# Antibody variants against a small ubiquitin-related modifier

An arginine in a loop of the target, a small ubiquitin-related modifier from flowering plants, meets both chains of this antibody Fv: a heavy-chain glutamate pairs with its charge, and a light-chain tyrosine hydrogen-bonds to it. All structures and outcomes here are computed, and none is a laboratory measurement.

Target sequence: MSATQEEDKKPGDQGPAHINLKVKGQDGNEVFFRIKRATQLKKLMTAYCDRQSVDFNSIAFLFDGRRLRAEQTPDELDMEEGDEIDAMLHQTGGVAIC

Starting design: VH: QVQLVQSGAEVKKPGASVKVSCKGSGYTFTKYSIHWVRQAPGQRLEWIGEISPYRGIARYNQKFKGRVTLTVDISASTAYMELSSLRSEDTAVYYCARQNPLPDAFVIWGQGTLVTVSS VL: DVVMTQSPLSLPVTPGEPASISCRSSQSLLDFQGINLLNWYLQKPGQSPQLLIYGGSNRASGVPDRFSGSGSGTDFTLKISRVEAEDVGVYYCMQNKKYPLTFGQGTKVEIK

Numbering runs sequentially along each chain, which makes that arginine target Arg66. Around it lie target Arg67 and Arg69, the acidic Asp64 and Glu71, and a strand carrying Ala60 and Leu62. Each variant makes one substitution in the baseline, the best design so far, and is compared with it.

## 1. Heavy Tyr54

With serine in place of heavy Tyr54, the variant is predicted to bind about as well as the baseline. This CDR-H2 tyrosine only grazes target Asp64, whereas serine hydrogen-bonds to it. Neither that bond nor added packing elsewhere yields a clear benefit, so tyrosine stays.

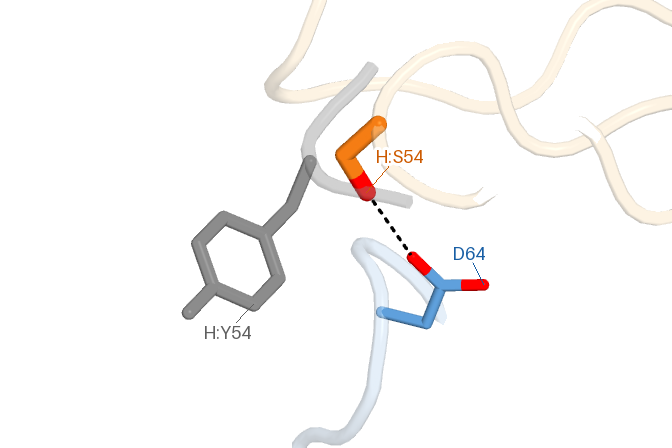
Serine (orange) in place of heavy Tyr54 (gray), with target Asp64 (blue). Throughout, dashed lines are the polar contacts of just the one model drawn; the text follows the consensus of the predictions, so the two can differ.

## 2. Light Asp31

Here the model has glycine in place of light Asp31, and binding appears unaffected. The CDR-L1 aspartate merely brushes target Glu71 and glycine makes no lasting contact, so there seems little to lose. The substitution is not kept.

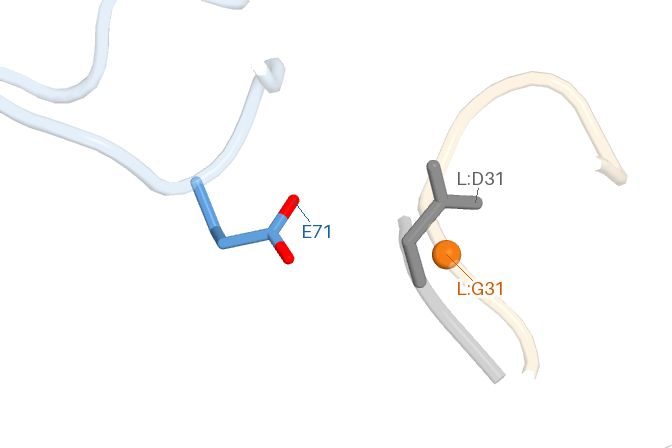
Glycine in place of light Asp31, with target Glu71.

## 3. Heavy Glu50

Tyrosine in place of heavy Glu50 is expected to leave binding about as tight. The CDR-H2 glutamate packs against target Arg66 and forms a salt bridge with it, while tyrosine finds no steady partner. New contacts elsewhere, including a hydrogen bond from heavy Ser33 to the target Asp64 backbone, may compensate. Glutamate stays.

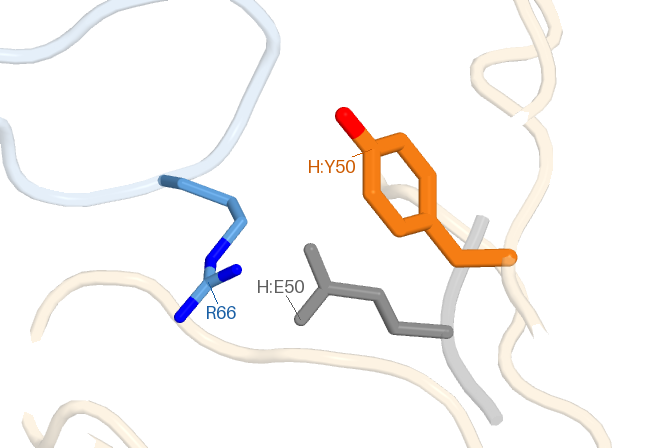
Tyrosine in place of heavy Glu50, with target Arg66.

## 4. Heavy Asp104

Asparagine in place of heavy Asp104 gives a far worse predicted binder than the baseline. In CDR-H3, aspartate lies against target Arg67 and forms a salt bridge with Arg69. With asparagine, no reliable bound arrangement emerges. The two side chains are nearly the same shape, which points to the lost charge as the cause.

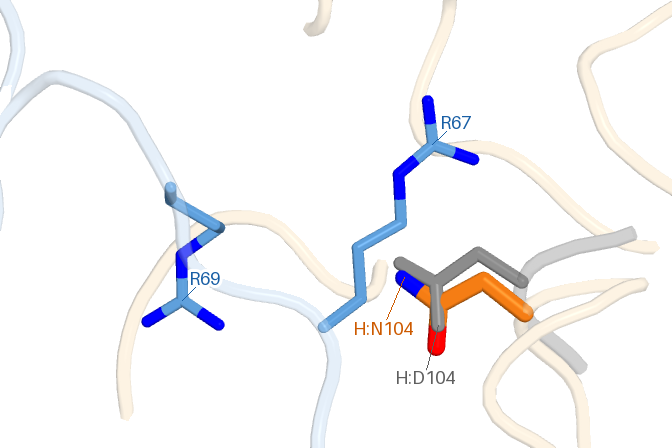
Asparagine in place of heavy Asp104, with target Arg67 and Arg69.

## 5. Light Leu37

Modeling histidine in place of light Leu37 shows essentially unchanged binding. Both side chains rest against target Arg69 from CDR-L1, and histidine adds a hydrogen bond to it. That bond may only repay the cost of removing water from the polar groups. Leucine remains.

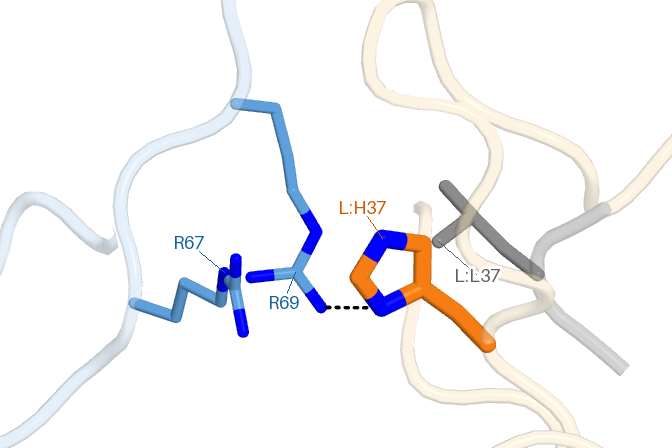
Histidine in place of light Leu37, with target Arg67 and Arg69.

## 6. Heavy Glu50

Asparagine in place of heavy Glu50 is expected to loosen binding greatly. The salt bridge to target Arg66 is no longer possible, and the complex cannot be placed with confidence. Charge alone cannot explain this, since tyrosine is tolerated. Perhaps the short asparagine supplies neither glutamate's charge nor tyrosine's bulk.

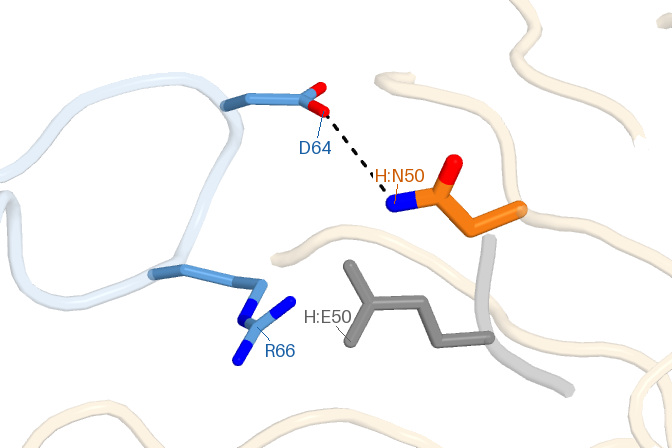
Asparagine in place of heavy Glu50, with target Asp64 and Arg66.

## 7. Heavy Tyr32

With aspartate in place of heavy Tyr32, the variant roughly matches the baseline in predicted binding. Neither residue holds a steady target contact from this CDR-H1 position. Heavy Gln99 gains a hydrogen bond to target Arg66 without evident benefit, and the baseline stands.

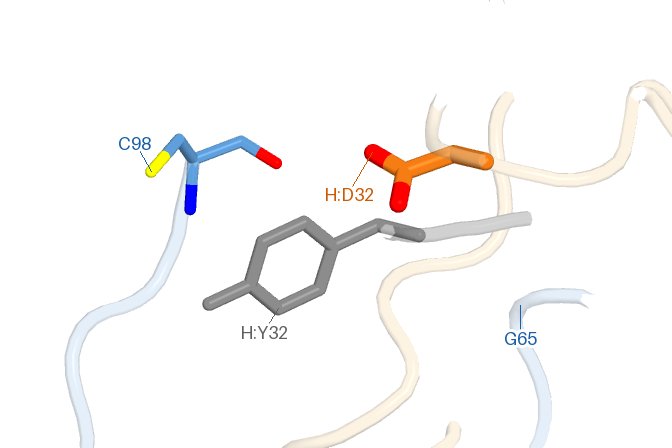
Aspartate in place of heavy Tyr32, with target Gly65 and Cys98.

## 8. Heavy Arg55

This model has methionine in place of heavy Arg55, and binding appears severely impaired. From CDR-H2, arginine lies against target Asp64, hydrogen-bonds to the Asp78 backbone and forms salt bridges with Glu80 and Asp83. The variant has no dependable pose, plausibly because methionine offers this acidic patch neither a charge nor a hydrogen-bond donor.

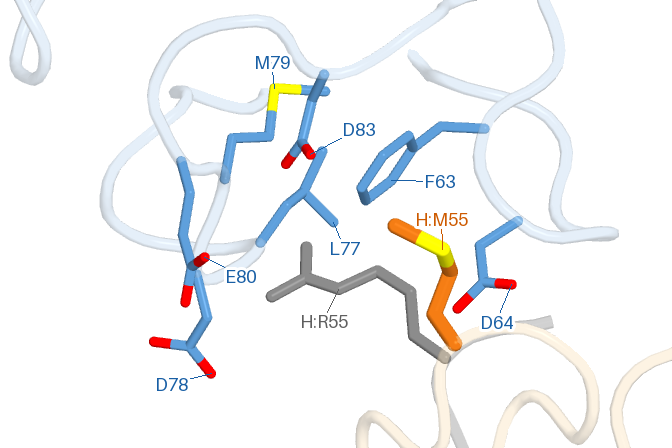
Methionine in place of heavy Arg55, with target residues including Asp64, Asp78, Glu80 and Asp83.

## 9. Light Tyr99

Glutamate in place of light Tyr99 leaves predicted affinity about where it is. The CDR-L3 tyrosine hydrogen-bonds to target Arg66, but glutamate forms no stable contact despite its complementary charge. Heavy Leu102 meanwhile picks up target Met88. The starting design is still the baseline.

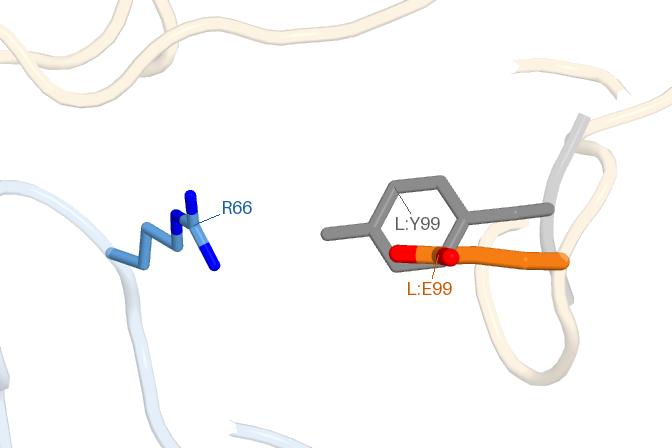
Glutamate in place of light Tyr99, with target Arg66.

## 10. Heavy Ser33

Isoleucine in place of heavy Ser33 makes a better predicted binder and is carried forward. The CDR-H1 serine skims target Asp64, Gly65 and Arg66, whereas isoleucine packs against Arg66, whose aliphatic stem can suit a nonpolar neighbor. Heavy Pro101 and Leu102 also gain packing, and together these changes presumably outweigh a lost hydrogen bond between light Gln33 and target Arg67.

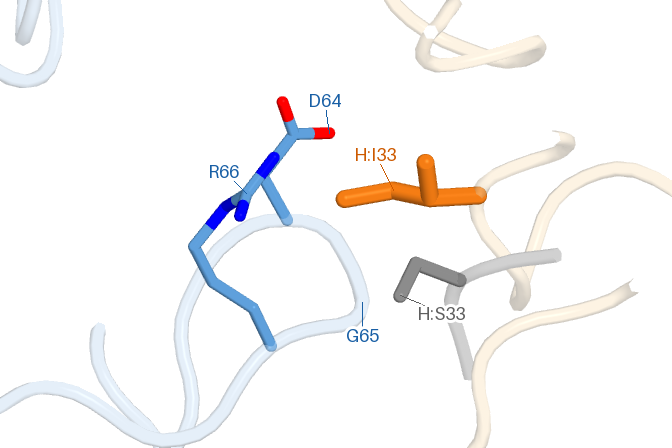
Isoleucine in place of heavy Ser33, with target Asp64, Gly65 and Arg66.

## 11. Heavy Pro101

When leucine is modeled in place of heavy Pro101, binding appears weaker. The CDR-H3 proline sits against target Leu62, Gly65 and Arg66. Leucine keeps only the first two, and neighboring heavy Leu102 loses target Leu62, suggesting that the branched side chain disturbs the loop's fit. Proline stays.

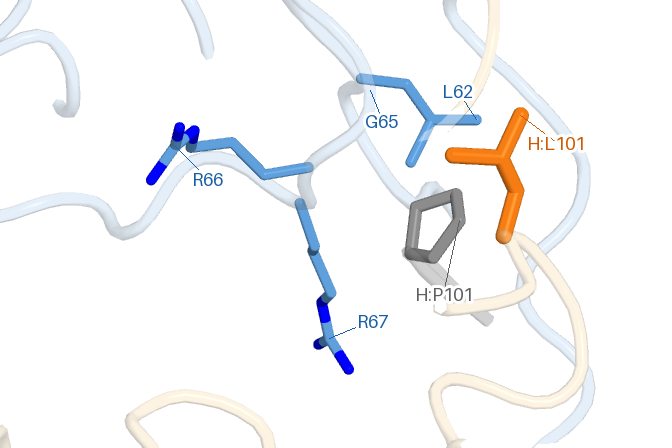
Leucine in place of heavy Pro101, with target Leu62, Gly65, Arg66 and Arg67.

## 12. Light Phe32

Leucine in place of light Phe32 is expected to tighten binding, and it joins the baseline. The CDR-L1 ring contacts target Lys42, Phe56 and Ala70, while leucine settles against Ala70 and Glu71. Light Gln33 trades its hydrogen bond to the target Phe56 backbone for packing against Ala70, and heavy Arg55 gains target Phe63. The smaller hydrophobe may let the antibody seat better.

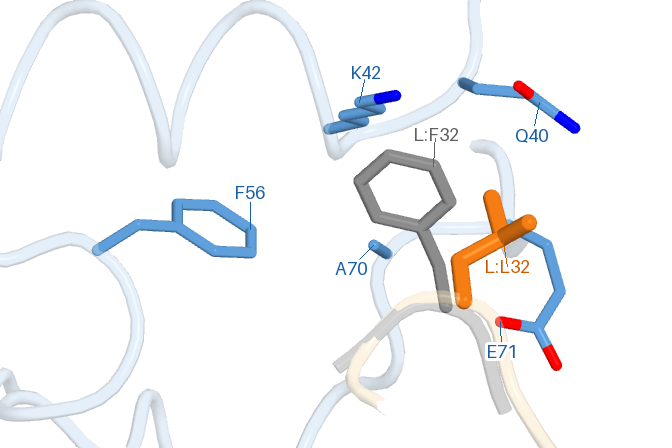
Leucine in place of light Phe32, with target Lys42, Phe56, Ala70 and Glu71.

## 13. Heavy Pro101

With glycine in place of heavy Pro101, the variant is predicted to be about as good a binder as the baseline. Packing against target Gly65 and Arg66 fades to a light touch, but heavy Asp104, light Asp31 and light Gln33 all gain contacts with target Arg67, possibly balancing the loss. Glycine is not kept.

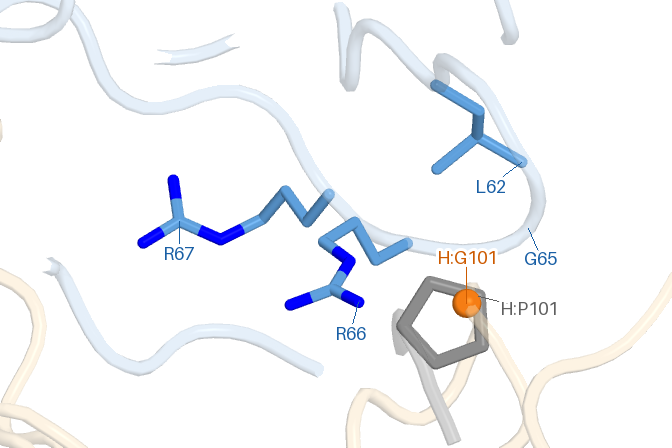
Glycine in place of heavy Pro101, with target Leu62, Gly65, Arg66 and Arg67.

## 14. Light Leu32

Asparagine in place of light Leu32 impairs modeled binding, so leucine remains. Packing against target Ala70 and Glu71 shrinks to a glancing contact with Glu71, and several contacts shift elsewhere. Since the two side chains are similar in size, nonpolar character seems to matter here.

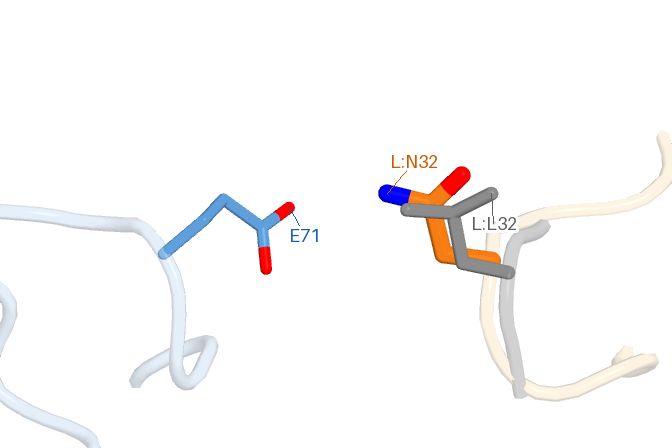
Asparagine in place of light Leu32, with target Glu71 and the old binder overlaid on the new pose.

## 15. Heavy Arg55

Phenylalanine in place of heavy Arg55 is expected to weaken binding. The ring preserves packing against target Phe63 and Asp64 but cannot hydrogen-bond to the Asp78 backbone. As with methionine, the likely deficit is arginine's charged, hydrogen-bonding tip. Arginine stays.

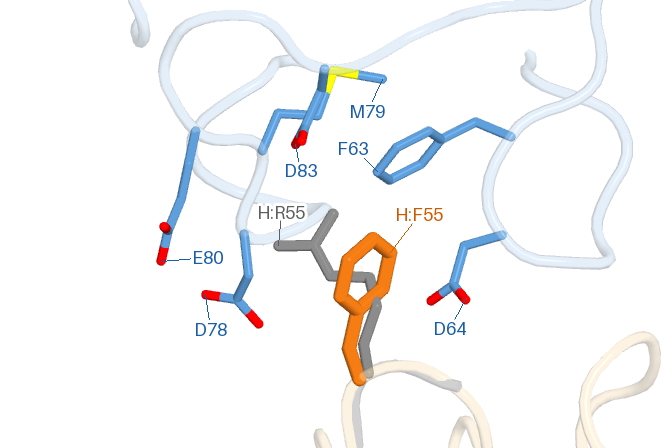
Phenylalanine in place of heavy Arg55, with target residues including Phe63, Asp64 and Asp78.

## 16. Heavy Leu102

Methionine in place of heavy Leu102 gives predicted binding on a par with the baseline. Both residues cover target Ala60 and Leu62 from CDR-H3, and methionine also reaches His90. Either hydrophobe apparently suits this strand surface, and leucine is retained.

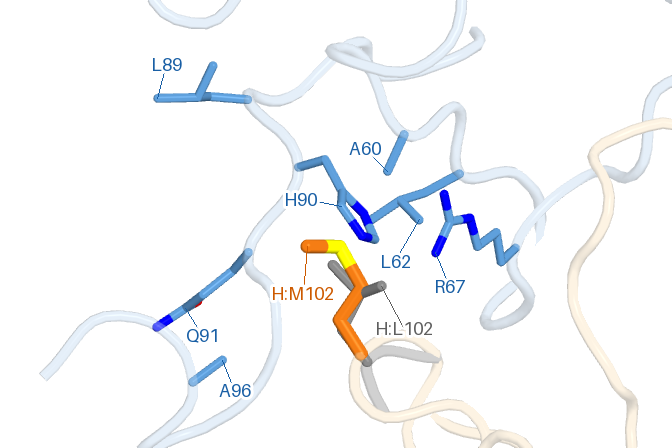
Methionine in place of heavy Leu102, with target residues including Ala60, Leu62 and His90.

## 17. Light Lys97

Here tyrosine is modeled in place of light Lys97, and it appears to enhance binding greatly. This CDR-L3 position keeps its backbone hydrogen bond to target Arg69, while tyrosine adds packing against Arg69 and a hydrogen bond to Glu71. A ring is probably a better neighbor for arginine than another positive charge. Light Asp31 also gains a salt bridge to target Arg67, and light Gln33 bonds to the target backbone at Phe56 and Ile59. This variant becomes the baseline.

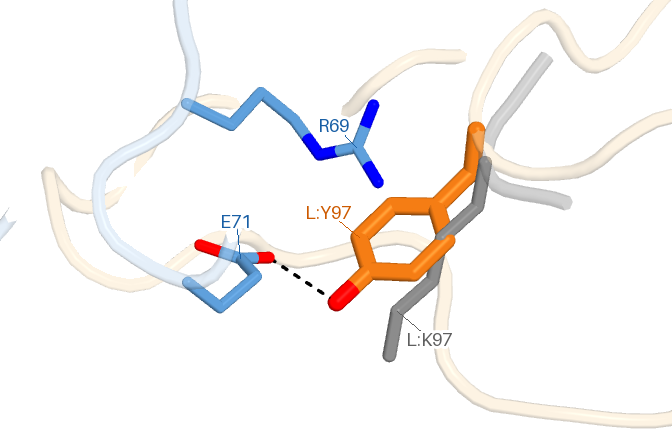
Tyrosine in place of light Lys97, with target Arg69 and Glu71.

## 18. Heavy Pro101

Glutamate in place of heavy Pro101 is expected to leave binding about as tight, and proline stays. Both pack against target Leu62, Gly65 and Arg66, and glutamate adds no salt bridge. The contacts do not fully explain why glycine and glutamate are tolerated while leucine is not, though each is tried on a different baseline.

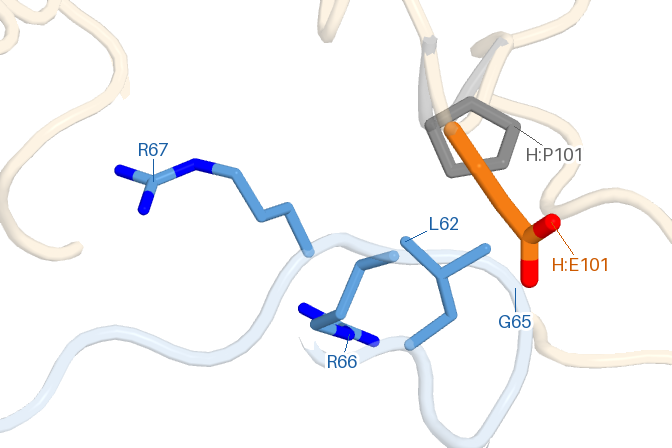
Glutamate in place of heavy Pro101, with target Leu62, Gly65, Arg66 and Arg67.

## The final design and what the target favors

The best design combines heavy Ile33, light Leu32 and light Tyr97. It is predicted to bind far better than the start, with a confidently modeled interface.

Final sequence: VH: QVQLVQSGAEVKKPGASVKVSCKGSGYTFTKYIIHWVRQAPGQRLEWIGEISPYRGIARYNQKFKGRVTLTVDISASTAYMELSSLRSEDTAVYYCARQNPLPDAFVIWGQGTLVTVSS VL: DVVMTQSPLSLPVTPGEPASISCRSSQSLLDLQGINLLNWYLQKPGQSPQLLIYGGSNRASGVPDRFSGSGSGTDFTLKISRVEAEDVGVYYCMQNYKYPLTFGQGTKVEIK

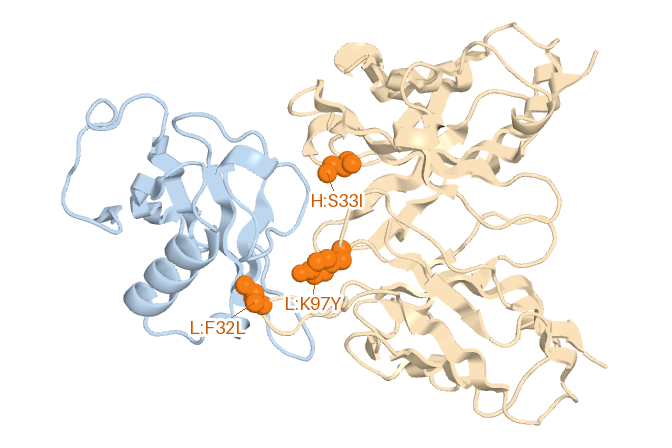
The final complex, with the target pale blue, the binder pale orange and the substituted side chains as orange spheres.

The predictions favor surrounding the target's arginines with both acids and packing surface. Target Arg66 takes a glutamate at heavy 50 and an isoleucine at heavy 33, while target Arg69 and Glu71 take a tyrosine at light 97. Aspartate is strongly preferred to asparagine at heavy 104, although its initial salt bridge is not among the final contacts.

Around this center, the models favor arginine at heavy 55 for the target's acidic patch, a compact hydrophobe at light 32 against target Ala70, and leucine or methionine at heavy 102 over target Ala60 and Leu62. They disfavor asparagine at heavy 50 or light 32, nonpolar replacements for heavy Arg55, and leucine at heavy 101. An extra hydrogen bond or a nearby opposite charge is not enough in itself to improve predicted binding.